A lone lysine, standing on a helix amid several methionines, marked the site on the target, an ABM domain-containing protein from Roseobacter. The binder was an antibody Fv, numbered sequentially along each chain. All structures and binding effects here were computed, and none was measured.

Target: MGVSEPVAEVVTFRLATGVAPEEFLKAANGIAPFLRASGAVISRTLSVDADGLWTDHITWTSMSAAKTAAQELMQRPEAMPMLKAIEEGSATMRHAPIMLTMD

Starting design: VH: EVKLEESGGGLVQPGGSMKLSCVASGFTGLYDEINWVRQSPEKGLEWVAEIEIFLNNPVTYYAESVKGRFTISSDKSKRSVYLQMNNLRAEDTGIYFCSLSNIETNYWGQGTLVTVSS VL: QAVVTQESALTTSPGETVTLTCRSSTGAVSLGNDANWVQEKPDHLFTGLIGGGNKRQPGVPARFSGSLIGDKAALTITGAQTDDEAIYFCALWYNFHTVFGGGTKLTVL

This is the structural model for those sequences.
């Protein structure tokens, strides 16, 4: 098992009052050019459960790429619609090395 | 300009408690990584604890040597991070630094001396 | 526990390129170890240089760069200056804990 493992970045959150899912999806897709430009995103999935809890799951090639992108994204104008759409106090982010992937 | 100021160090007996403070003007609450690191002649630099703040929600991590004895916390309204140290031991002696890393800065404070001695 | 090993001392001259290395006892250093480099100048003045593995931090001169070389993390100073004389620490991440190396004393003569 090598120490250079892909990293999961998992953000969970709720939408601010009055934000429609369709509106949020547009905002979330607005950061796609930034993510693609990093060259380090393996995959991204965005989901929501029956209770309205959203999960944005990004797989990165490395921990350094994930953390660098997270720091930089917080200042990017294309991220502002997405960040404003998130209910204050509801968001958590975790990074974890991926230990198993299955096709 | 970002400034970090540690305080609260001093002399304490083994088994005692002490609370360190770090005032950090660059603390945003968006995505901040704040660490306590200590320096001693015997062990050099040693990471102690981290508080990672994402959209005002904290997650904490601890070195095994301090887990269960030390607690890192924050107060955004005071732009401050704290290290509560309980059940102190002689090996906890050192200069304690806080450091702040975010998109705008990676600064360290000047340190505060903690001496654990009978 | 992992041990992080650095050269104890290196000497260079103004204008020269010097490379400091950082080795992990657990094996080859990878991007997953999130190597960080920190400079210490007299009276415990610490400055972060490289974070997020290879990202130069704000305000750090362009002559500082981080990389992976062979099985080690590396800090390269291209065109060393006399005020680069300092102690340089690397720190490696190991699944939610961080280990510092012993530091490299760089002398610029």
């Amino acid at each position: 098992m090598g120490v250079s493992e892909p990293v999961a970045e998992v953000v969970t959150f709720r939408l601010a009052t009055g934000v429609a899912p369709e509106e949020f999806l547009k905002a979330a897709n607005g950061i796609a050019p930034f993510l693609r430009a990093s060259g380090a995103v393996i995959s991204r999935t965005l989901s929501v459960d029956a209770d309205g809890l959203w999960t944005d799951h990004i797989t990165w090639t490395s921990m350094s790429a994930a953390k660098t992108a997270a720091q930089e994204l917080m200042q990017r104008p294309e991220a502002m619609p997405m960040l404003k759409a998130i209910e204050e106090g509801s968001a958590t982010m975790r990074h974890a090395p991926i230990m198993l992937t299955m096709d | 300009e970002v400034k970090l100021e540690e305080s609260g160090g001093g002399l304490v007996q083994p088994g005692g408690s002490m609370k360190l403070s770090c005032v950090a003007s660059g603390f945003t609450g968006l995505y901040d990584e704040i660490n306590w690191v200590r320096q001693s002649p015997e062990k050099g630099l040693e990471w102690v604890a981290e508080i990672e703040i994402f959209l005002n929600n904290p997650v904490t991590y601890y070195a095994e040597s301090v887990k269960g004895r030390f607690t890192i916390s924050s107060d955004k309204s005071k732009r401050s991070v704290y290290l509560q140290m309980n059940n102190l031991r002689a090996e906890d002696t050192g200069i304690y630094f806080c450091s702040l890393s975010n998109i705008e800065t990676n600064y360290w404070g000047q340190g505060t001396l903690v001496t654990v001695s009978s | 526990q992992a041990v992080v090993t650095q050269e104890s001392a290196l000497t260079t001259s103004p204008g020269e390129t010097v490379t400091l290395t950082c080795r992990s006892s657990t094996g080859a250093v990878s991007l997953g170890n999130d190597a960080n480099w920190v400079q210490e100048k007299p009276d415990h003045l610490f400055t972060g240089l490289i974070g997020g593995g290879n990202k130069r931090q704000p305000g750090v001169p362009a002559r500082f760069s981080g990389s992976l070389i062979g099985d080690k993390a590396a800090l390269t100073i291209t065109g060393a200056q006399t005020d680069d004389e300092a102690i340089y620490f690397c720190a490696l991440w190991y699944n939610f804990h961080t280990v510092f190396g012993g530091g490299t004393k760089l002398t610029v003569l």

The first variant changed heavy Phe54 to Ile and light Ala28 to Met. In CDR-H2, Phe54 had packed against target Val11, Met74, Ala91, Thr92 and Met93; Ala28 had no steady contact. Predicted affinity went down. No reliable pose emerged, perhaps because Ile could not fill the ring's space.

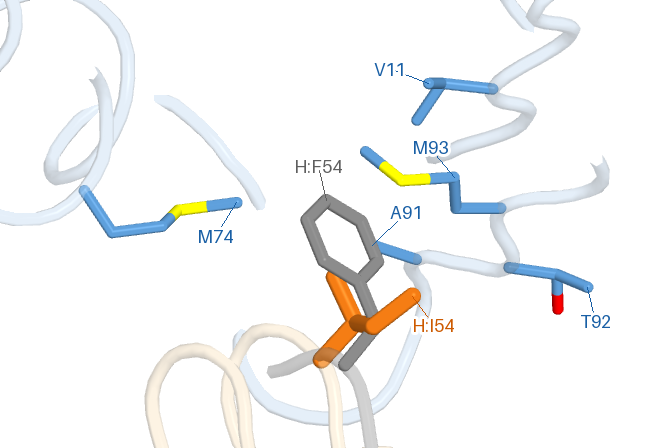
Heavy Phe54 to Ile near target Val11, Met74 and Met93, with the old side chain gray, the new orange and target residues blue. Throughout, dashed lines are the polar contacts of just the one model drawn; the text goes by what most predictions agree on, which may be fewer bonds.

Next came heavy Leu30 to Gly (CDR-H1) and light Ser30 to Thr (CDR-L1), which had rested on target Met74 and Val3, respectively. In silico, affinity was on par with the running best. Thr kept Val3, while Gly only grazed Met74 and heavy Phe54 lost it, suggesting that this methionine contact was dispensable.

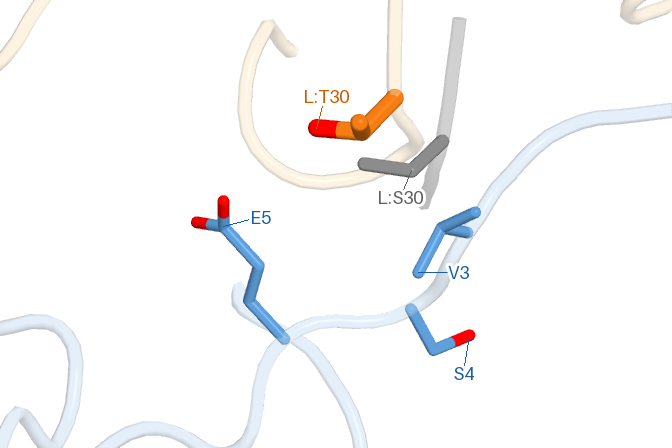
Light Ser30 to Thr beside target Val3, Ser4 and Glu5.

Heavy Phe54 to Leu was paired with light Trp93 to Leu, replacing the ring by target Met93 and a CDR-L3 ring lying on target Met63 and Pro97. Predicted binding moved downward. The pose was uncertain, and either lost aromatic surface could have been responsible.

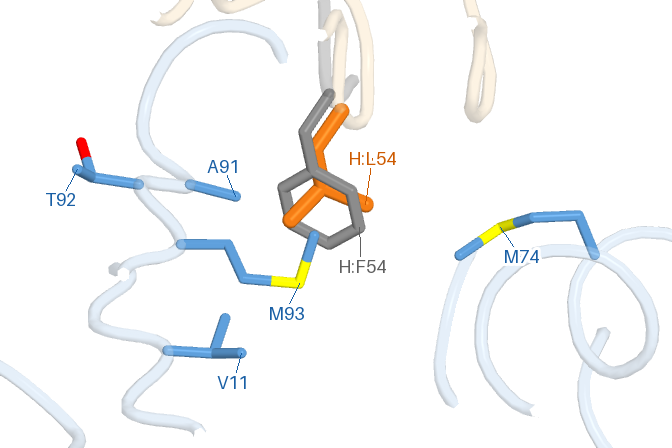
Heavy Phe54 to Leu among target Val11, Met74 and Met93.

Another variant took heavy Glu52 to Gln and light Ser30 to Lys. Glu52 had brushed target Lys67, and Ser30 had touched Val3. The modelled interaction matched that of the running best. Gln grazed target Met93 and Lys found no steady partner, so neither original contact seemed essential.

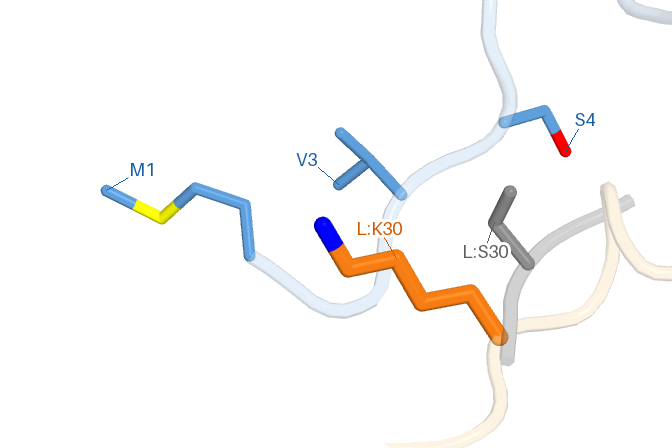
Light Ser30 to Lys near target Met1, Val3 and Ser4.

Heavy Asn57 to Ser came with light Ala28 to Phe. Asn57 had hydrogen-bonded to the target backbone at Gly89 and Ala91; Ala28 lacked a partner. Predicted affinity stayed flat. Ser retained the Ala91 bond, which apparently sufficed, and Phe made no lasting contact.

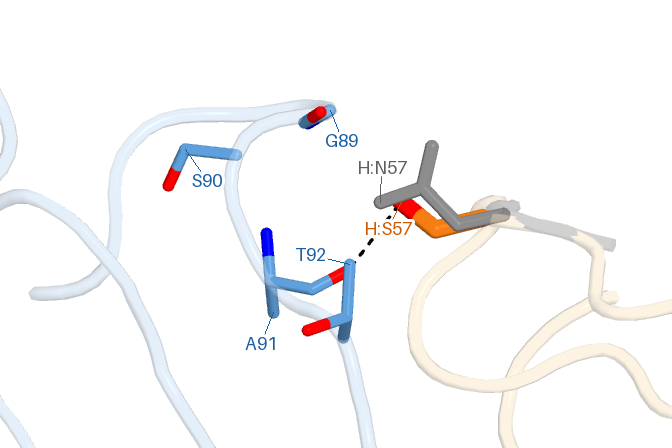
Heavy Asn57 to Ser beside target Gly89 and Ala91.

Light Ser30 to Thr and light Gly32 to Arg altered residues that had packed on target Val3 and skimmed Ser4. Computed affinity was level with the running best. Both newcomers hydrogen-bonded with target Glu5, and Arg lay against Pro97. Heavy Ile103 lost target Gln75, possibly offsetting those gains.

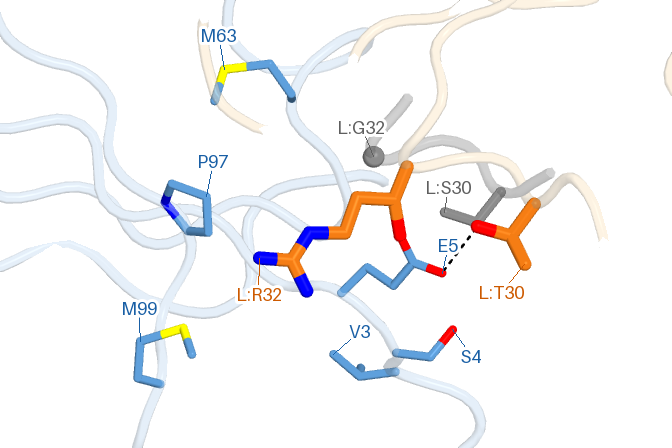
Light Gly32 to Arg and Ser30 to Thr near target Val3, Glu5 and Pro97.

Heavy Phe54 to Ile returned with light Ser30 to Arg, at the contacts with target Met93 and Val3, respectively. The predicted direction of binding was downward, and the pose was unresolved. Since light position 30 had tolerated Lys, the missing ring was the likelier cause.

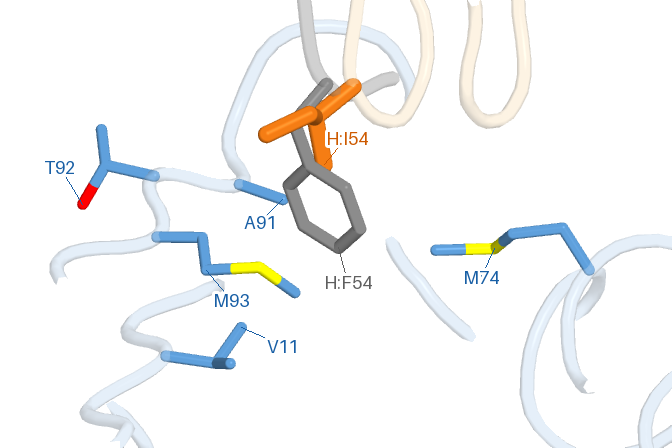
Heavy Phe54 to Ile facing target Val11, Ala91 and Met93.

Heavy Asn56 to Lys and heavy Asn57 to Asp changed neighbors that had grazed target Glu88 and bonded to the target backbone. The predicted interaction was far weaker than the running best's. No dependable pose formed. Unlike Asn or Ser, Asp has no side-chain hydrogen to offer backbone carbonyls, a plausible cost, though Lys may have contributed.

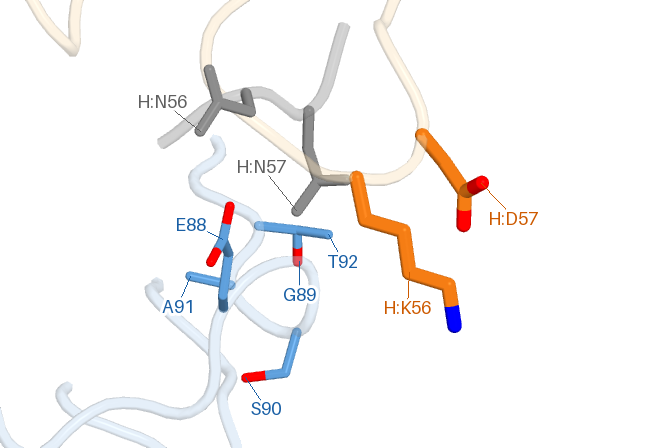
Heavy Asn56 to Lys and Asn57 to Asp, overlaid on the earlier pose near target Glu88, Gly89 and Ala91.

Heavy Asn56 to Gly was combined with heavy Asn102 to Phe in CDR-H3. The asparagines had only skimmed target Glu88 and Gln71, respectively. Predicted affinity rose sharply, and this became the running best. Gly had no steady contact, while Phe packed on target Gln75. Heavy Ser101 and Ile103 gained backbone hydrogen bonds to Gln71, as Ile103 gave up packing on both glutamines. CDR-H3 may have settled better against the helix, though neither change was tested alone.

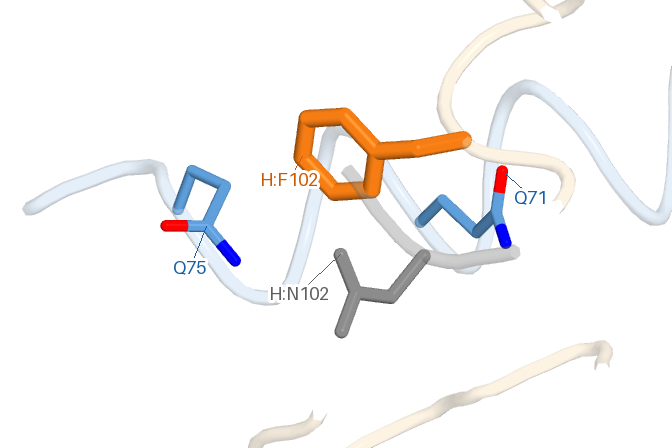
Heavy Asn102 to Phe beside target Gln71 and Gln75.

On that design, heavy Phe54 to Leu accompanied light Asp34 to Arg. Phe54 still occupied the patch around target Met93, while Asp34 brushed Ser64. In silico, affinity declined steeply. The pose was again uncertain, consistent with a need for the ring, although the charge reversal was also suspect.

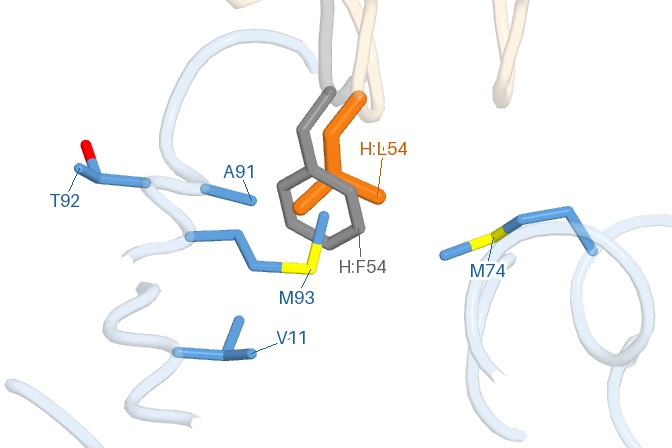
Heavy Phe54 to Leu near target Met74, Ala91 and Met93.

Heavy Phe54 to Ser and light Trp93 to Ile replaced the rings on target Met93 and Met63. Modelled binding fell markedly. The pose shifted: Ser held no steady contact, Ile moved to target Ser64, and heavy Tyr31 and Asn57 lost their hold on target Met93 and Ala91. New packing elsewhere apparently could not replace the aromatic anchors.

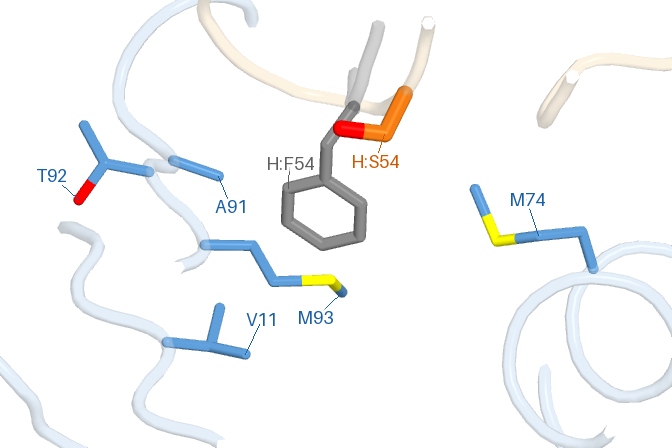
Heavy Phe54 to Ser by target Val11, Met74 and Met93.

Heavy Glu33 to Trp came with light Gly32 to Leu. Glu33, in CDR-H1, had formed a salt bridge with target Lys67; Gly32 had no steady partner. The predicted interaction was weaker than the running best's. Trp packed on Lys67 and Leu on target Glu5 and Pro97, probably poor compensation for the lost charge pair.

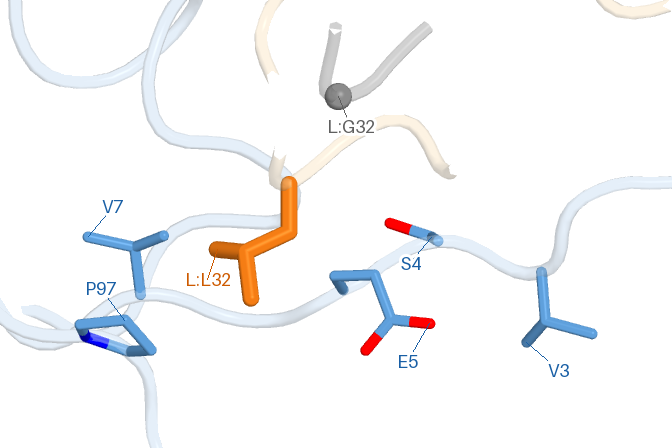
Light Gly32 to Leu near target Glu5 and Pro97.

Heavy Glu33 to Asp and light Asn33 to His changed the partner of target Lys67 and a residue grazing Val3. Predicted affinity climbed sharply, making this the running best. Asp kept the salt bridge and His packed on Val3. Heavy Glu52 gained a hydrogen bond to target His95, while light Asn95 and Phe96 reached target Val3 and Pro97. The shorter acid may have allowed a closer fit, but the pair shared the credit.

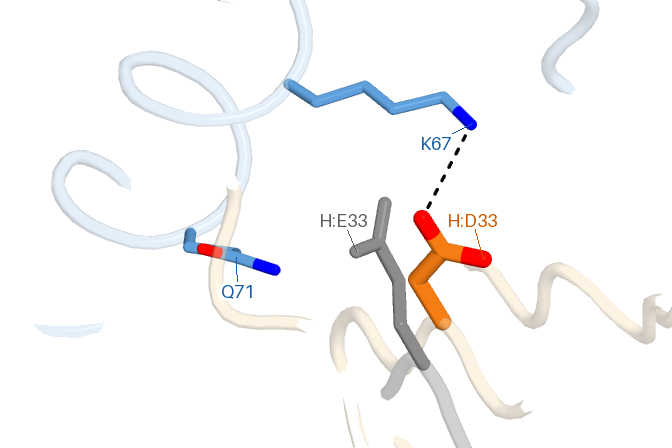
Heavy Glu33 to Asp beside target Lys67 and Gln71.

From there, light Gly32 to Ala was paired with light Gly53 to Thr in CDR-L2. Gly32 had skimmed target Val3, Ser4 and Glu5; Gly53 had no steady contact. Computed affinity dropped far below the running best. Ala still grazed the target, Thr found no partner, and light Asn95 lost Val3. These small differences did not explain so large a fall.

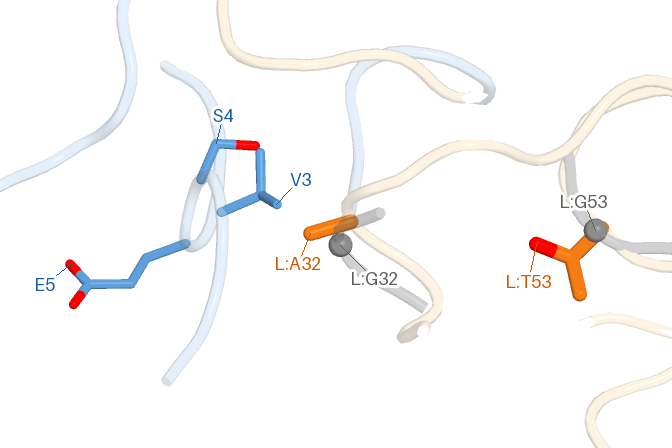
Light Gly32 to Ala and Gly53 to Thr, with target Val3, Ser4 and Glu5.

Heavy Glu52 to Asp and heavy Glu104 to Lys altered a hydrogen bond to target His95 and CDR-H3 packing on target Thr68. Predicted binding turned steeply downward. Asp switched to a salt bridge with target Lys67, and the new Lys scarcely reached Thr68. Losing the His95 bond or adding positive charge near Lys67 may have outweighed the contacts gained.

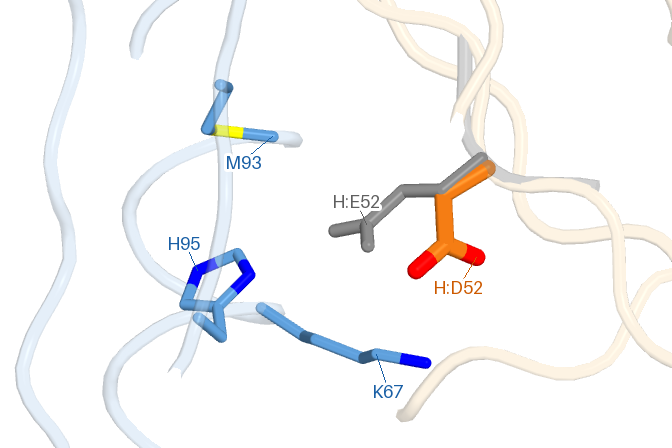
Heavy Glu52 to Asp among target Lys67, Met93 and His95.

The overall best carried heavy Glu33 to Asp, Asn56 to Gly and Asn102 to Phe, plus light Asn33 to His. It was predicted to bind far better than the start, with a confidently modelled interface.

Final design: VH: EVKLEESGGGLVQPGGSMKLSCVASGFTGLYDDINWVRQSPEKGLEWVAEIEIFLGNPVTYYAESVKGRFTISSDKSKRSVYLQMNNLRAEDTGIYFCSLSFIETNYWGQGTLVTVSS VL: QAVVTQESALTTSPGETVTLTCRSSTGAVSLGHDANWVQEKPDHLFTGLIGGGNKRQPGVPARFSGSLIGDKAALTITGAQTDDEAIYFCALWYNFHTVFGGGTKLTVL

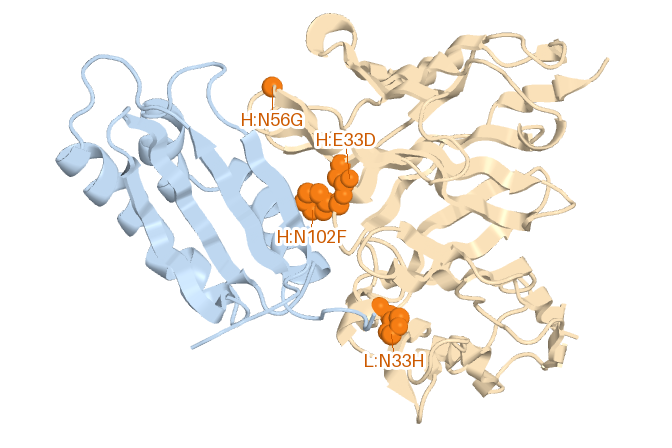
The final complex, with the target pale blue, the binder pale orange and changed side chains as orange spheres.

The predictions favored aromatics on the target's hydrophobic patches: heavy Phe54 by Val11 and Met93, and light Trp93 on Met63 and Pro97. They favored acids at heavy 33 and 50 facing target Lys67, heavy Glu52 reaching His95, and a hydrogen-bond donor at heavy 57 for the target backbone. Heavy Gly56 with Phe102 accompanied CDR-H3 backbone bonds to target Gln71, and heavy Asp33 with light His33 accompanied added packing on target Val3. Light 30 tolerated variety. Although always tested in pairs, the changes to avoid appeared to be removing either anchoring ring, losing the acid at heavy 33, placing Asp at heavy 57 or Lys at heavy 104, and replacing light Gly32 and Gly53 together.